Designing a minibinder for bacterial ribosomal protein uS10

The target is uS10, a protein of the small subunit of the bacterial ribosome. Its binding site spans strands bearing Arg7, Arg9, Thr35 to Ile37, Lys71, Val73, Asp75 and Val77, a loop from Gly38 to Pro43, and Lys30 on a helix.

Target sequence: MMQQNIRIRLKAFDHRTLDLSAKEIVSTAKRTGATVIGPVPLPTRIEKFTVNRSPHVDKKSREQFEIRTFKRVLDIVQPTPQTVDALMKLDLSAGVDVQIQVLG

The starting binder has three helices and this sequence: QEYPELSEEVREKIEEFFRSYREGRKEFMEYVDSGDVDPDEAEERYERLLDEWVSEVMKLVEEGKAEIGEEAFNEVNEDIQDRILEQ

Computed backbone of the complex, before any changes:
Amino acid sequence: MMQQNIRIRLKAFDHRTLDLSAKEIVSTAKRTGATVIGPVPLPTRIEKFTVNRSPHVDKKSREQFEIRTFKRVLDIVQPTPQTVDALMKLDLSAGVDVQIQVLG
Amino acid sequence: QEYPELSEEVREKIEEFFRSYREGRKEFMEYVDSGDVDPDEAEERYERLLDEWVSEVMKLVEEGKAEIGEEAFNEVNEDIQDRILEQ
């Protein structure tokens, strides 16, 4: 009987809350008897913005901003029904985006 | 000697997995540090590493359970999970 593994992708603007959420997911999976690979960091996404404040462009009127998105991925191997149920009830920190993929 | 309840064969597979996991993570970090990396390509590469590691873990878990039973192996597995997290 083939077991369906789960890949979980996490992203957030704050790497500290991201890592805490990842640890909570790992702990939940361990308590239900599943095996976890990861969490492993993916490259941080950096988006940069330049804004001109003057109709006459010069160096002093330009402002630069950046937004960093931190990313983690982990796989849950051989999840039990209890594993899936516990993960669905998990209350993770605000600002952490969780994407769950059932692998086939 | 860790995991004395397991055969030398299975213990060697566990240590081979950890060498693969540690080296693969090091290789990936060096790849990322090499310069501007296409984020989509990096994610695909890491997903392939994850697939390989999952395959290795499923094999060693199956063999370990076959040797000492599921209940006894669960304690070994908890230690393996702690070691994975520490990497």
């Amino acid at each position: 009987m083939m077991q369906q593994n789960i890949r979980i992708r996490l992203k957030a603007f704050d790497h500290r809350t991201l890592d805490l959420s990842a640890k909570e997911i790992v702990s939940t999976a361990k308590r239900t008897g599943a095996t976890v690979i990861g969490p492993v960091p993916l490259p941080t996404r950096i988006e940069k913005f330049t804004v001109n404040r003057s109709p006459h462009v010069d160096k002093k009127s330009r402002e630069q901003f950046e937004i960093r998105t931190f990313k983690r991925v982990l796989d849950i191997v051989q999840p039990t029904p209890q594993t899936v149920d516990a993960l669905m009830k998990l209350d993770l920190s605000a600002g952490v985006d969780v994407q769950i993929q059932v692998l086939g | 000697q860790e995991y004395p309840e397991l055969s030398e064969e299975v213990r060697e597979k566990i240590e081979e997995f950890f060498r693969s996991y540690r080296e693969g993570r090091k290789e990936f970090m060096e790849y990322v540090d090499s310069g501007d990396v296409d984020p989509d390509e990096a994610e695909e590469r890491y997903e392939r590493l994850l697939d390989e590691w999952v395959s290795e873990v499923m094999k060693l878990v199956e063999e370990g359970k076959a040797e000492i039973g599921e209940e006894a192996f669960n304690e070994v597995n908890e230690d393996i999970q702690d070691r994975i997290l520490e990497q």

All structures and effects here come from comparing computed models of the interface, not from measurement. Mutations always refer to the binder, and each design is made from and compared with the best design so far, initially the starting binder.

Problem 1. What do R25Y in helix 1 and A42V in helix 2 do together? Solution: Predicted affinity falls sharply. Binder Arg25 originally rests on target Val40, and Ala42 grazes target Pro43. The mutant cannot be placed reliably; added bulk may crowd this loop, but either mutation could be responsible.

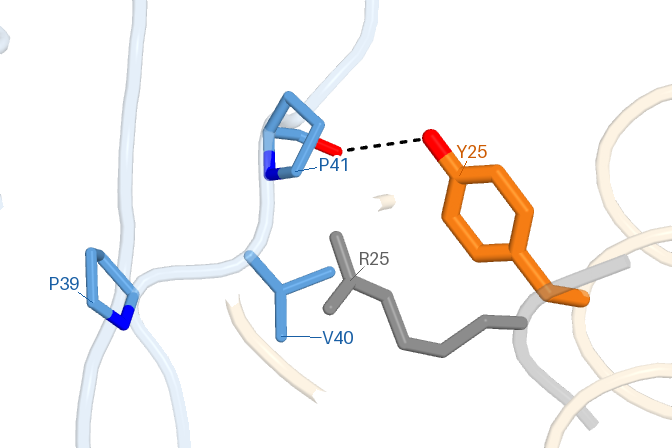
R25Y near target Pro39, Val40 and Pro41, with the old side chain gray, the new one orange and target residues blue. These views use one predicted model apiece and draw its polar contacts as dashes; only those that persist from model to model count as bonds in the text.

Problem 2. How does V57A in helix 2 fare? Solution: Predicted binding is weaker. Binder Val57 packs against target Ile37, and with alanine the binding mode becomes uncertain. A lone methyl group probably covers this hydrophobic residue too poorly.

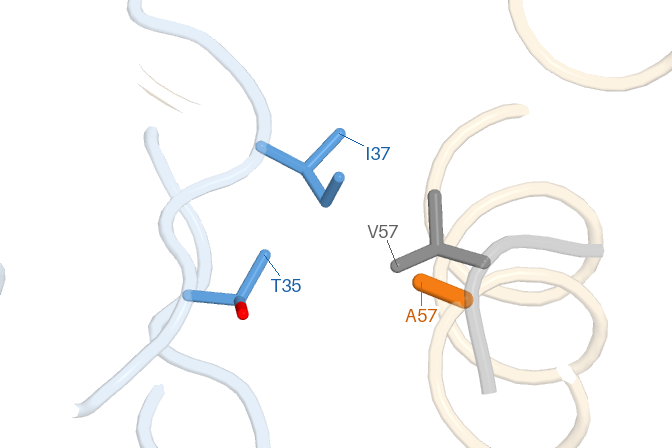
V57A beside target Thr35 and Ile37.

Problem 3. What follows from V54A in helix 2 with I84M in helix 3? Solution: The pair is predicted to diminish binding, and no dependable complex emerges. Binder Val54 lies against target Asp75 and Val77, while Ile84 only skims target Val36 to Gly38. Lost valine packing is plausible, though the effects are not separated.

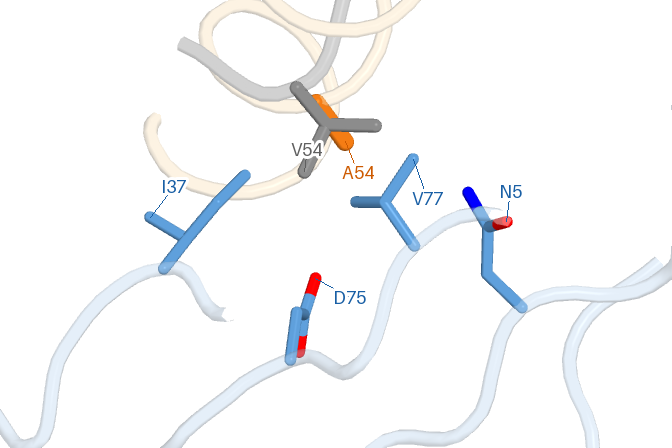
V54A with target Asn5, Ile37, Asp75 and Val77.

Problem 4. Does E47D in helix 2 matter? Solution: Predicted binding is reduced. Binder Glu47 packs on target Arg7 and forms a salt bridge with Arg9; the mutant's placement is unclear. Aspartate keeps the charge but is one carbon shorter, suggesting that reach matters.

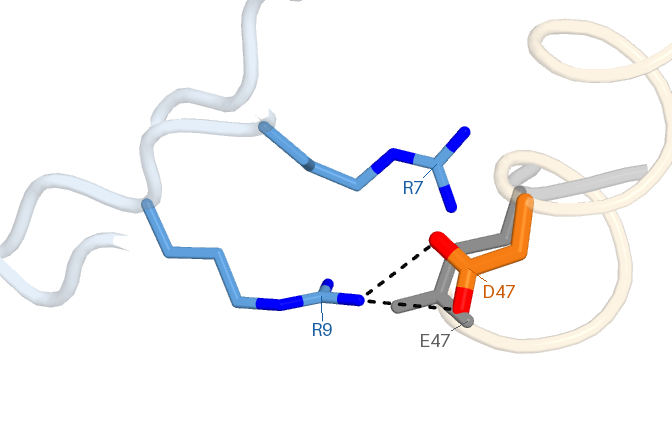
E47D beside target Arg7 and Arg9.

Problem 5. What is the effect of I84V in helix 3? Solution: Predicted binding is essentially unchanged, so the mutation is not kept. Valine still brushes target Val36 and Ile37, though no longer Gly38. Binder Tyr21 and Phe28 gain packing on target Ile37 and Val40, without evident benefit.

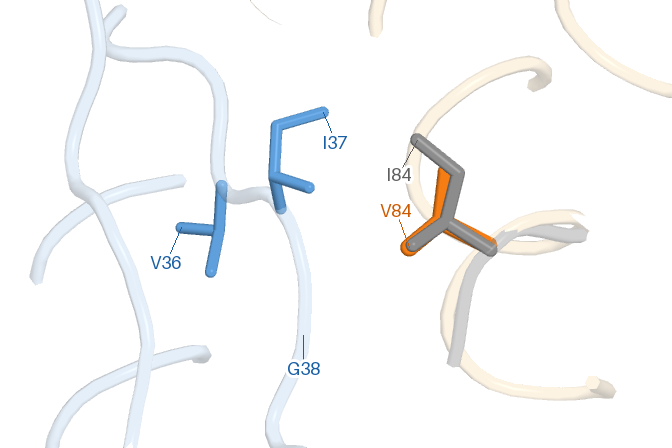
I84V near target Val36, Ile37 and Gly38.

Problem 6. How do F17T in helix 1 and Q81R in helix 3 fare together? Solution: Predicted affinity falls. Binder Phe17 lightly contacts target Ile37, while Gln81 packs on target Lys30, Thr35 and Val36 and hydrogen-bonds to the Val36 backbone. The mutant has no trustworthy placement, and neither change can be singled out.

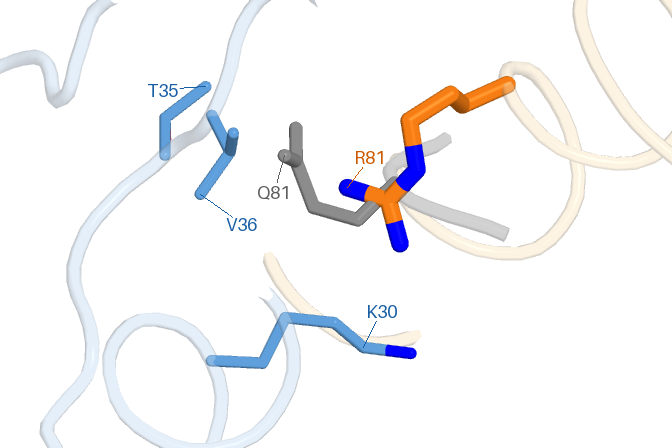
Q81R laid onto the earlier design's pose, with target Lys30, Thr35 and Val36.

Problem 7. What happens with F17W in helix 1 plus E47K in helix 2? Solution: Predicted binding is much weaker, with no clear docking arrangement. Lysine replaces the acidic partner of target Arg9 with a positive charge that probably repels both it and Arg7. The bulkier tryptophan near target Ile37 may also contribute.

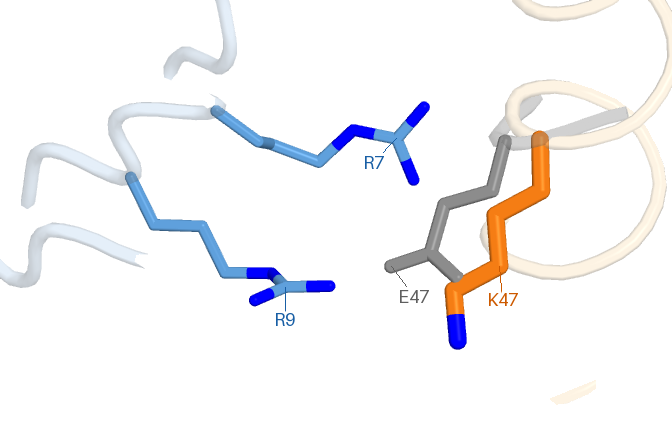
E47K beside target Arg7 and Arg9.

Problem 8. What does F18W in helix 1 do? Solution: It is predicted to boost binding and joins the best design so far. Phenylalanine makes no consistent target contact, whereas the larger tryptophan reaches target Thr35 and Ile37, probably burying more nonpolar surface. Binder Tyr21, Phe28 and Val57 also gain packing, while Gln81 stops packing on target Lys30.

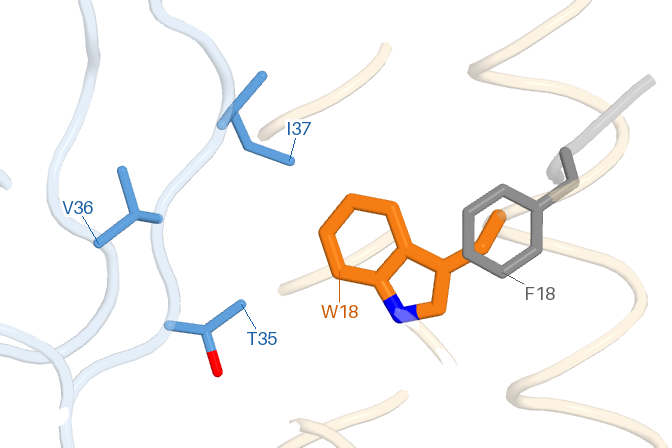
F18W with target Thr35, Val36 and Ile37.

Problem 9. How does V61K in helix 2 compare? Solution: Predicted affinity holds about level, and valine stays. Valine hardly reaches target Thr35 and Gln78; lysine hydrogen-bonds to the first and packs on the second. Binder Glu43 gains a salt bridge to target Arg9, but binder Val57 leaves target Ile37 and binder Gln81 loses a hydrogen bond to target Lys30, perhaps cancelling the gains.

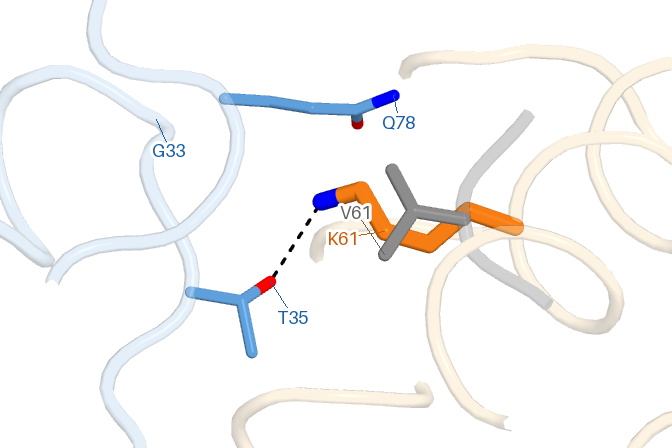
V61K with target Gly33, Thr35 and Gln78.

Problem 10. What comes of combining L50E and V57A in helix 2? Solution: Predicted binding is greatly reduced, and the complex is poorly defined. Binder Leu50 packs on target Arg7, Ile37 and Asp75, and Val57 on target Ile37 and Val77. V57A is already unfavorable alone, and burying glutamate near target Asp75 plausibly adds a penalty.

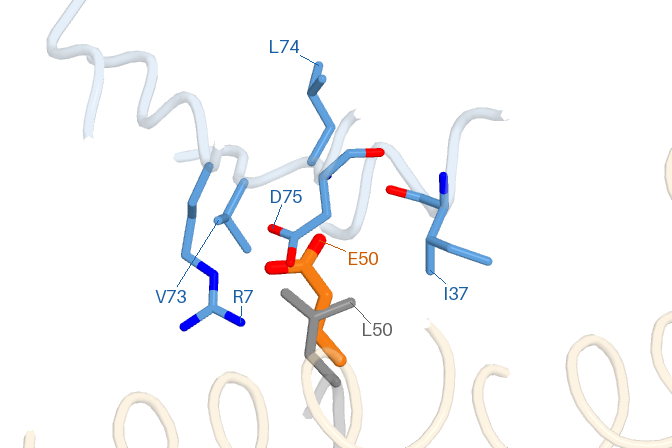
L50E laid onto the earlier design's pose, with target Arg7, Ile37, Val73, Leu74 and Asp75.

Problem 11. What do M29Q in helix 1 and E78Q in helix 3 do? Solution: Predicted affinity rises, and both are carried forward. Binder Gln78 keeps glutamate's packing on target Lys30 and adds a hydrogen bond to its backbone, which an amide can donate. Binder Gln29 touches target Pro41 less than methionine does. The credit belongs to the pair.

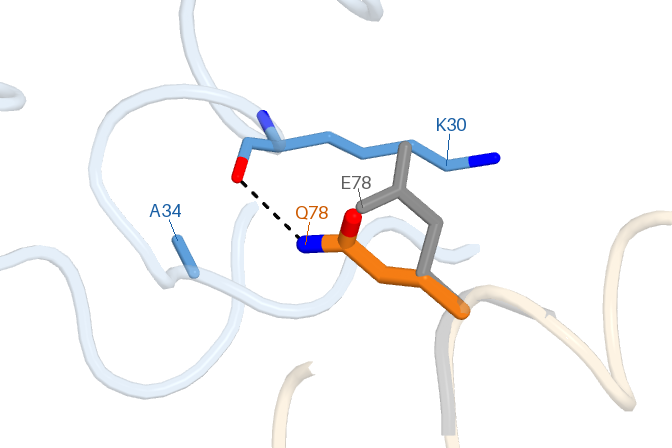
E78Q beside target Lys30 and Ala34.

Problem 12. How do Y21E in helix 1 and A42E in helix 2 perform? Solution: They are predicted to diminish binding greatly. Binder Glu21 still meets target Ile37 but lacks tyrosine's hydrogen bond to the Gly38 backbone, and Glu42 loses most of alanine's contact with target Pro43. Binder Phe17, Trp18 and Val57 all leave target Ile37. Charge seems ill suited to these nonpolar surroundings, though the shares of blame are unknown.

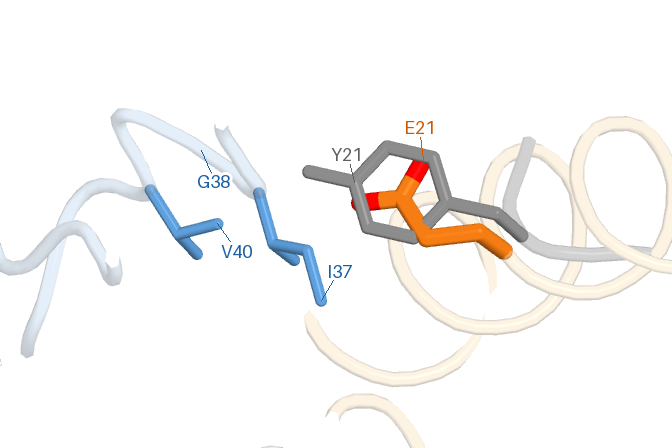
Y21E with target Ile37, Gly38 and Val40.

Problem 13. What does E62R in helix 2 change? Solution: Predicted binding is far weaker, and the binder's position becomes doubtful. Binder Glu62 only grazes target Gln78, so the contacts do not explain the size of this loss.

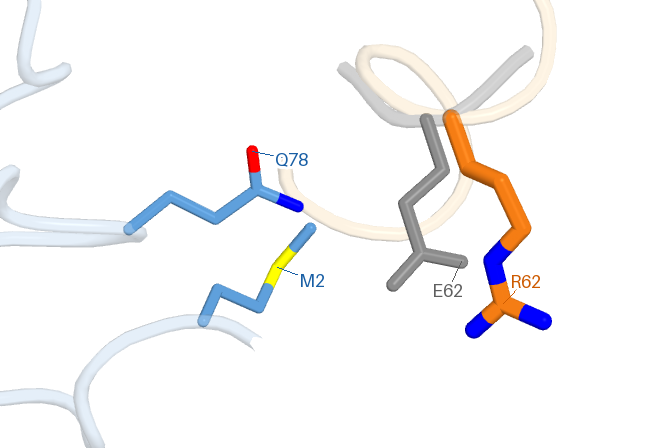
E62R laid onto the earlier design's pose, with target Met2 and Gln78.

Problem 14. How does Q81R in helix 3 fare alone? Solution: Predicted binding is about the same, so glutamine stays. Arginine keeps the hydrogen bond to the target Val36 backbone and adds one to Gly38, while binder Lys65 bonds to target Gln78. Repulsion from nearby target Lys30 may offset these. The result casts suspicion on F17T in design 6, although the background differs.

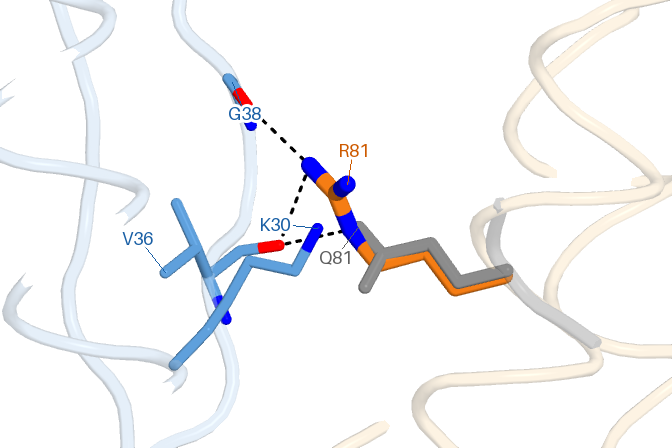
Q81R with target Lys30, Val36 and Gly38.

Problem 15. What about Q81N at the same position? Solution: Predicted affinity falls. Asparagine packs on target Lys30 but, probably being too short, misses the Val36 backbone that glutamine and arginine reach. Binder Gln78 also loses its hydrogen bond to target Lys30, although binder Lys65 gains one to target Gln78.

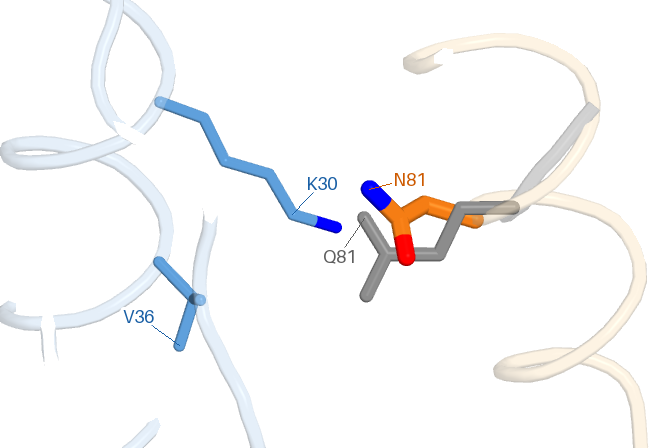
Q81N beside target Lys30 and Val36.

Problem 16. What is the effect of Q78N in helix 3? Solution: Predicted binding is effectively unchanged, and glutamine is retained. Asparagine packs on target Lys30 without the backbone hydrogen bond. That bond therefore seems dispensable, and a doubtful explanation for the gain in design 11.

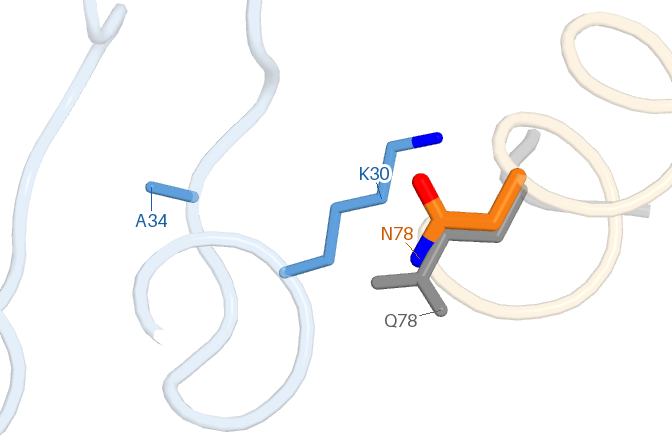
Q78N beside target Lys30 and Ala34.

Problem 17. What follows from R25K in helix 1 with L50E in helix 2? Solution: Predicted affinity drops steeply, and the binder docks differently. Lys25 loses arginine's hydrogen bond to the target Pro39 backbone and its packing on Val40. Glu50 forms a salt bridge with target Lys71 in place of leucine's packing on target Arg7, Ile37, Val73 and Asp75. Both L50E designs fare badly, suggesting a need for hydrophobicity here, though neither isolates it.

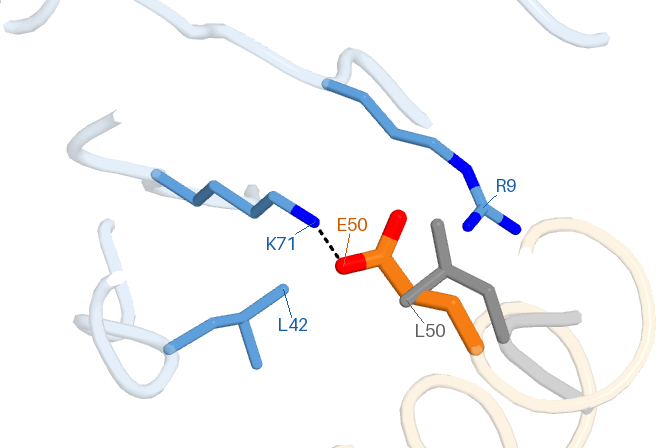
L50E with the old binder laid onto the new pose, showing target Arg9, Leu42 and Lys71.

Problem 18. What does Y46A in helix 2 do? Solution: Predicted binding is much stronger, and the mutation is kept. Tyrosine packs on target Val40, Leu42 and Val73, whereas alanine merely brushes the first two. Binder Gln29 and Val54 gain packing on target Pro41 and Ile37, although binder Arg25 leaves target Val40 and binder Asp51 nears the like-charged target Asp75. Removing the ring may let the helices settle better, but the contacts alone do not explain so large a gain.

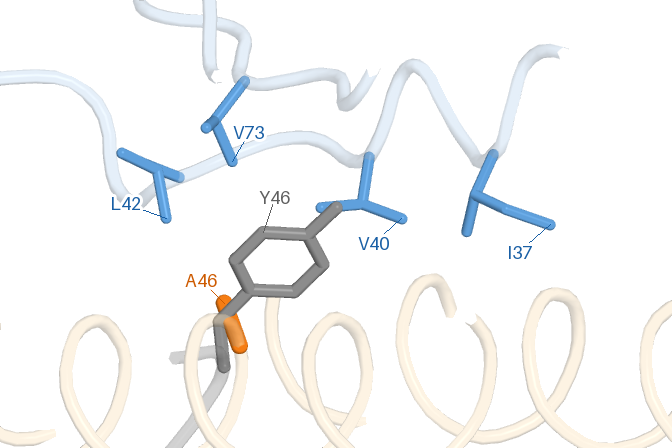
Y46A with target Ile37, Val40, Leu42 and Val73.

Design 18 is the best overall. It carries F18W, M29Q, Y46A and E78Q, has a confidently modelled interface, and is predicted to bind far more strongly than the starting binder.

Final sequence: QEYPELSEEVREKIEEFWRSYREGRKEFQEYVDSGDVDPDEAEERAERLLDEWVSEVMKLVEEGKAEIGEEAFNEVNQDIQDRILEQ

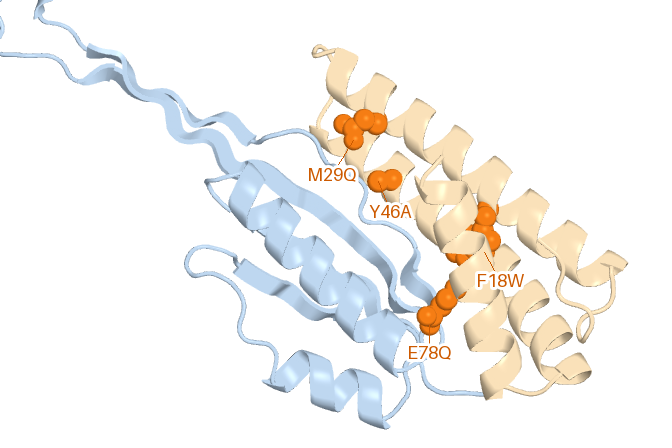
The final complex, with the target pale blue, the binder pale orange and side chains that differ from the start as orange spheres.

The predictions favor a binder that surrounds target Ile37 with hydrophobic side chains: aromatic Phe17, Trp18, Tyr21 and Trp53, and aliphatic Leu50, Val54 and Val57. Along the target's Gly38 to Pro43 loop, they favor alanine over tyrosine at binder position 46, while binder Tyr21 and Arg25 supply hydrogen bonds to the target backbone.

Around this core, binder Glu43, Glu47 and Asp51 complement the target's basic Arg7, Arg9 and Lys71, and binder Asp82 pairs with target Lys30. Position 47 appears to need glutamate's length, and position 81 a long hydrogen-bond donor that reaches the target Val36 backbone. Positions 61, 78 and 84 tolerate some variation.

The predictions disfavor shortening binder residues 47, 57 or 81 and placing arginine at 62. Less certainly, because the evidence comes from paired mutations, they argue against acidic residues at 21, 42 or 50, lysine at 47, alanine at 54 and replacing Arg25.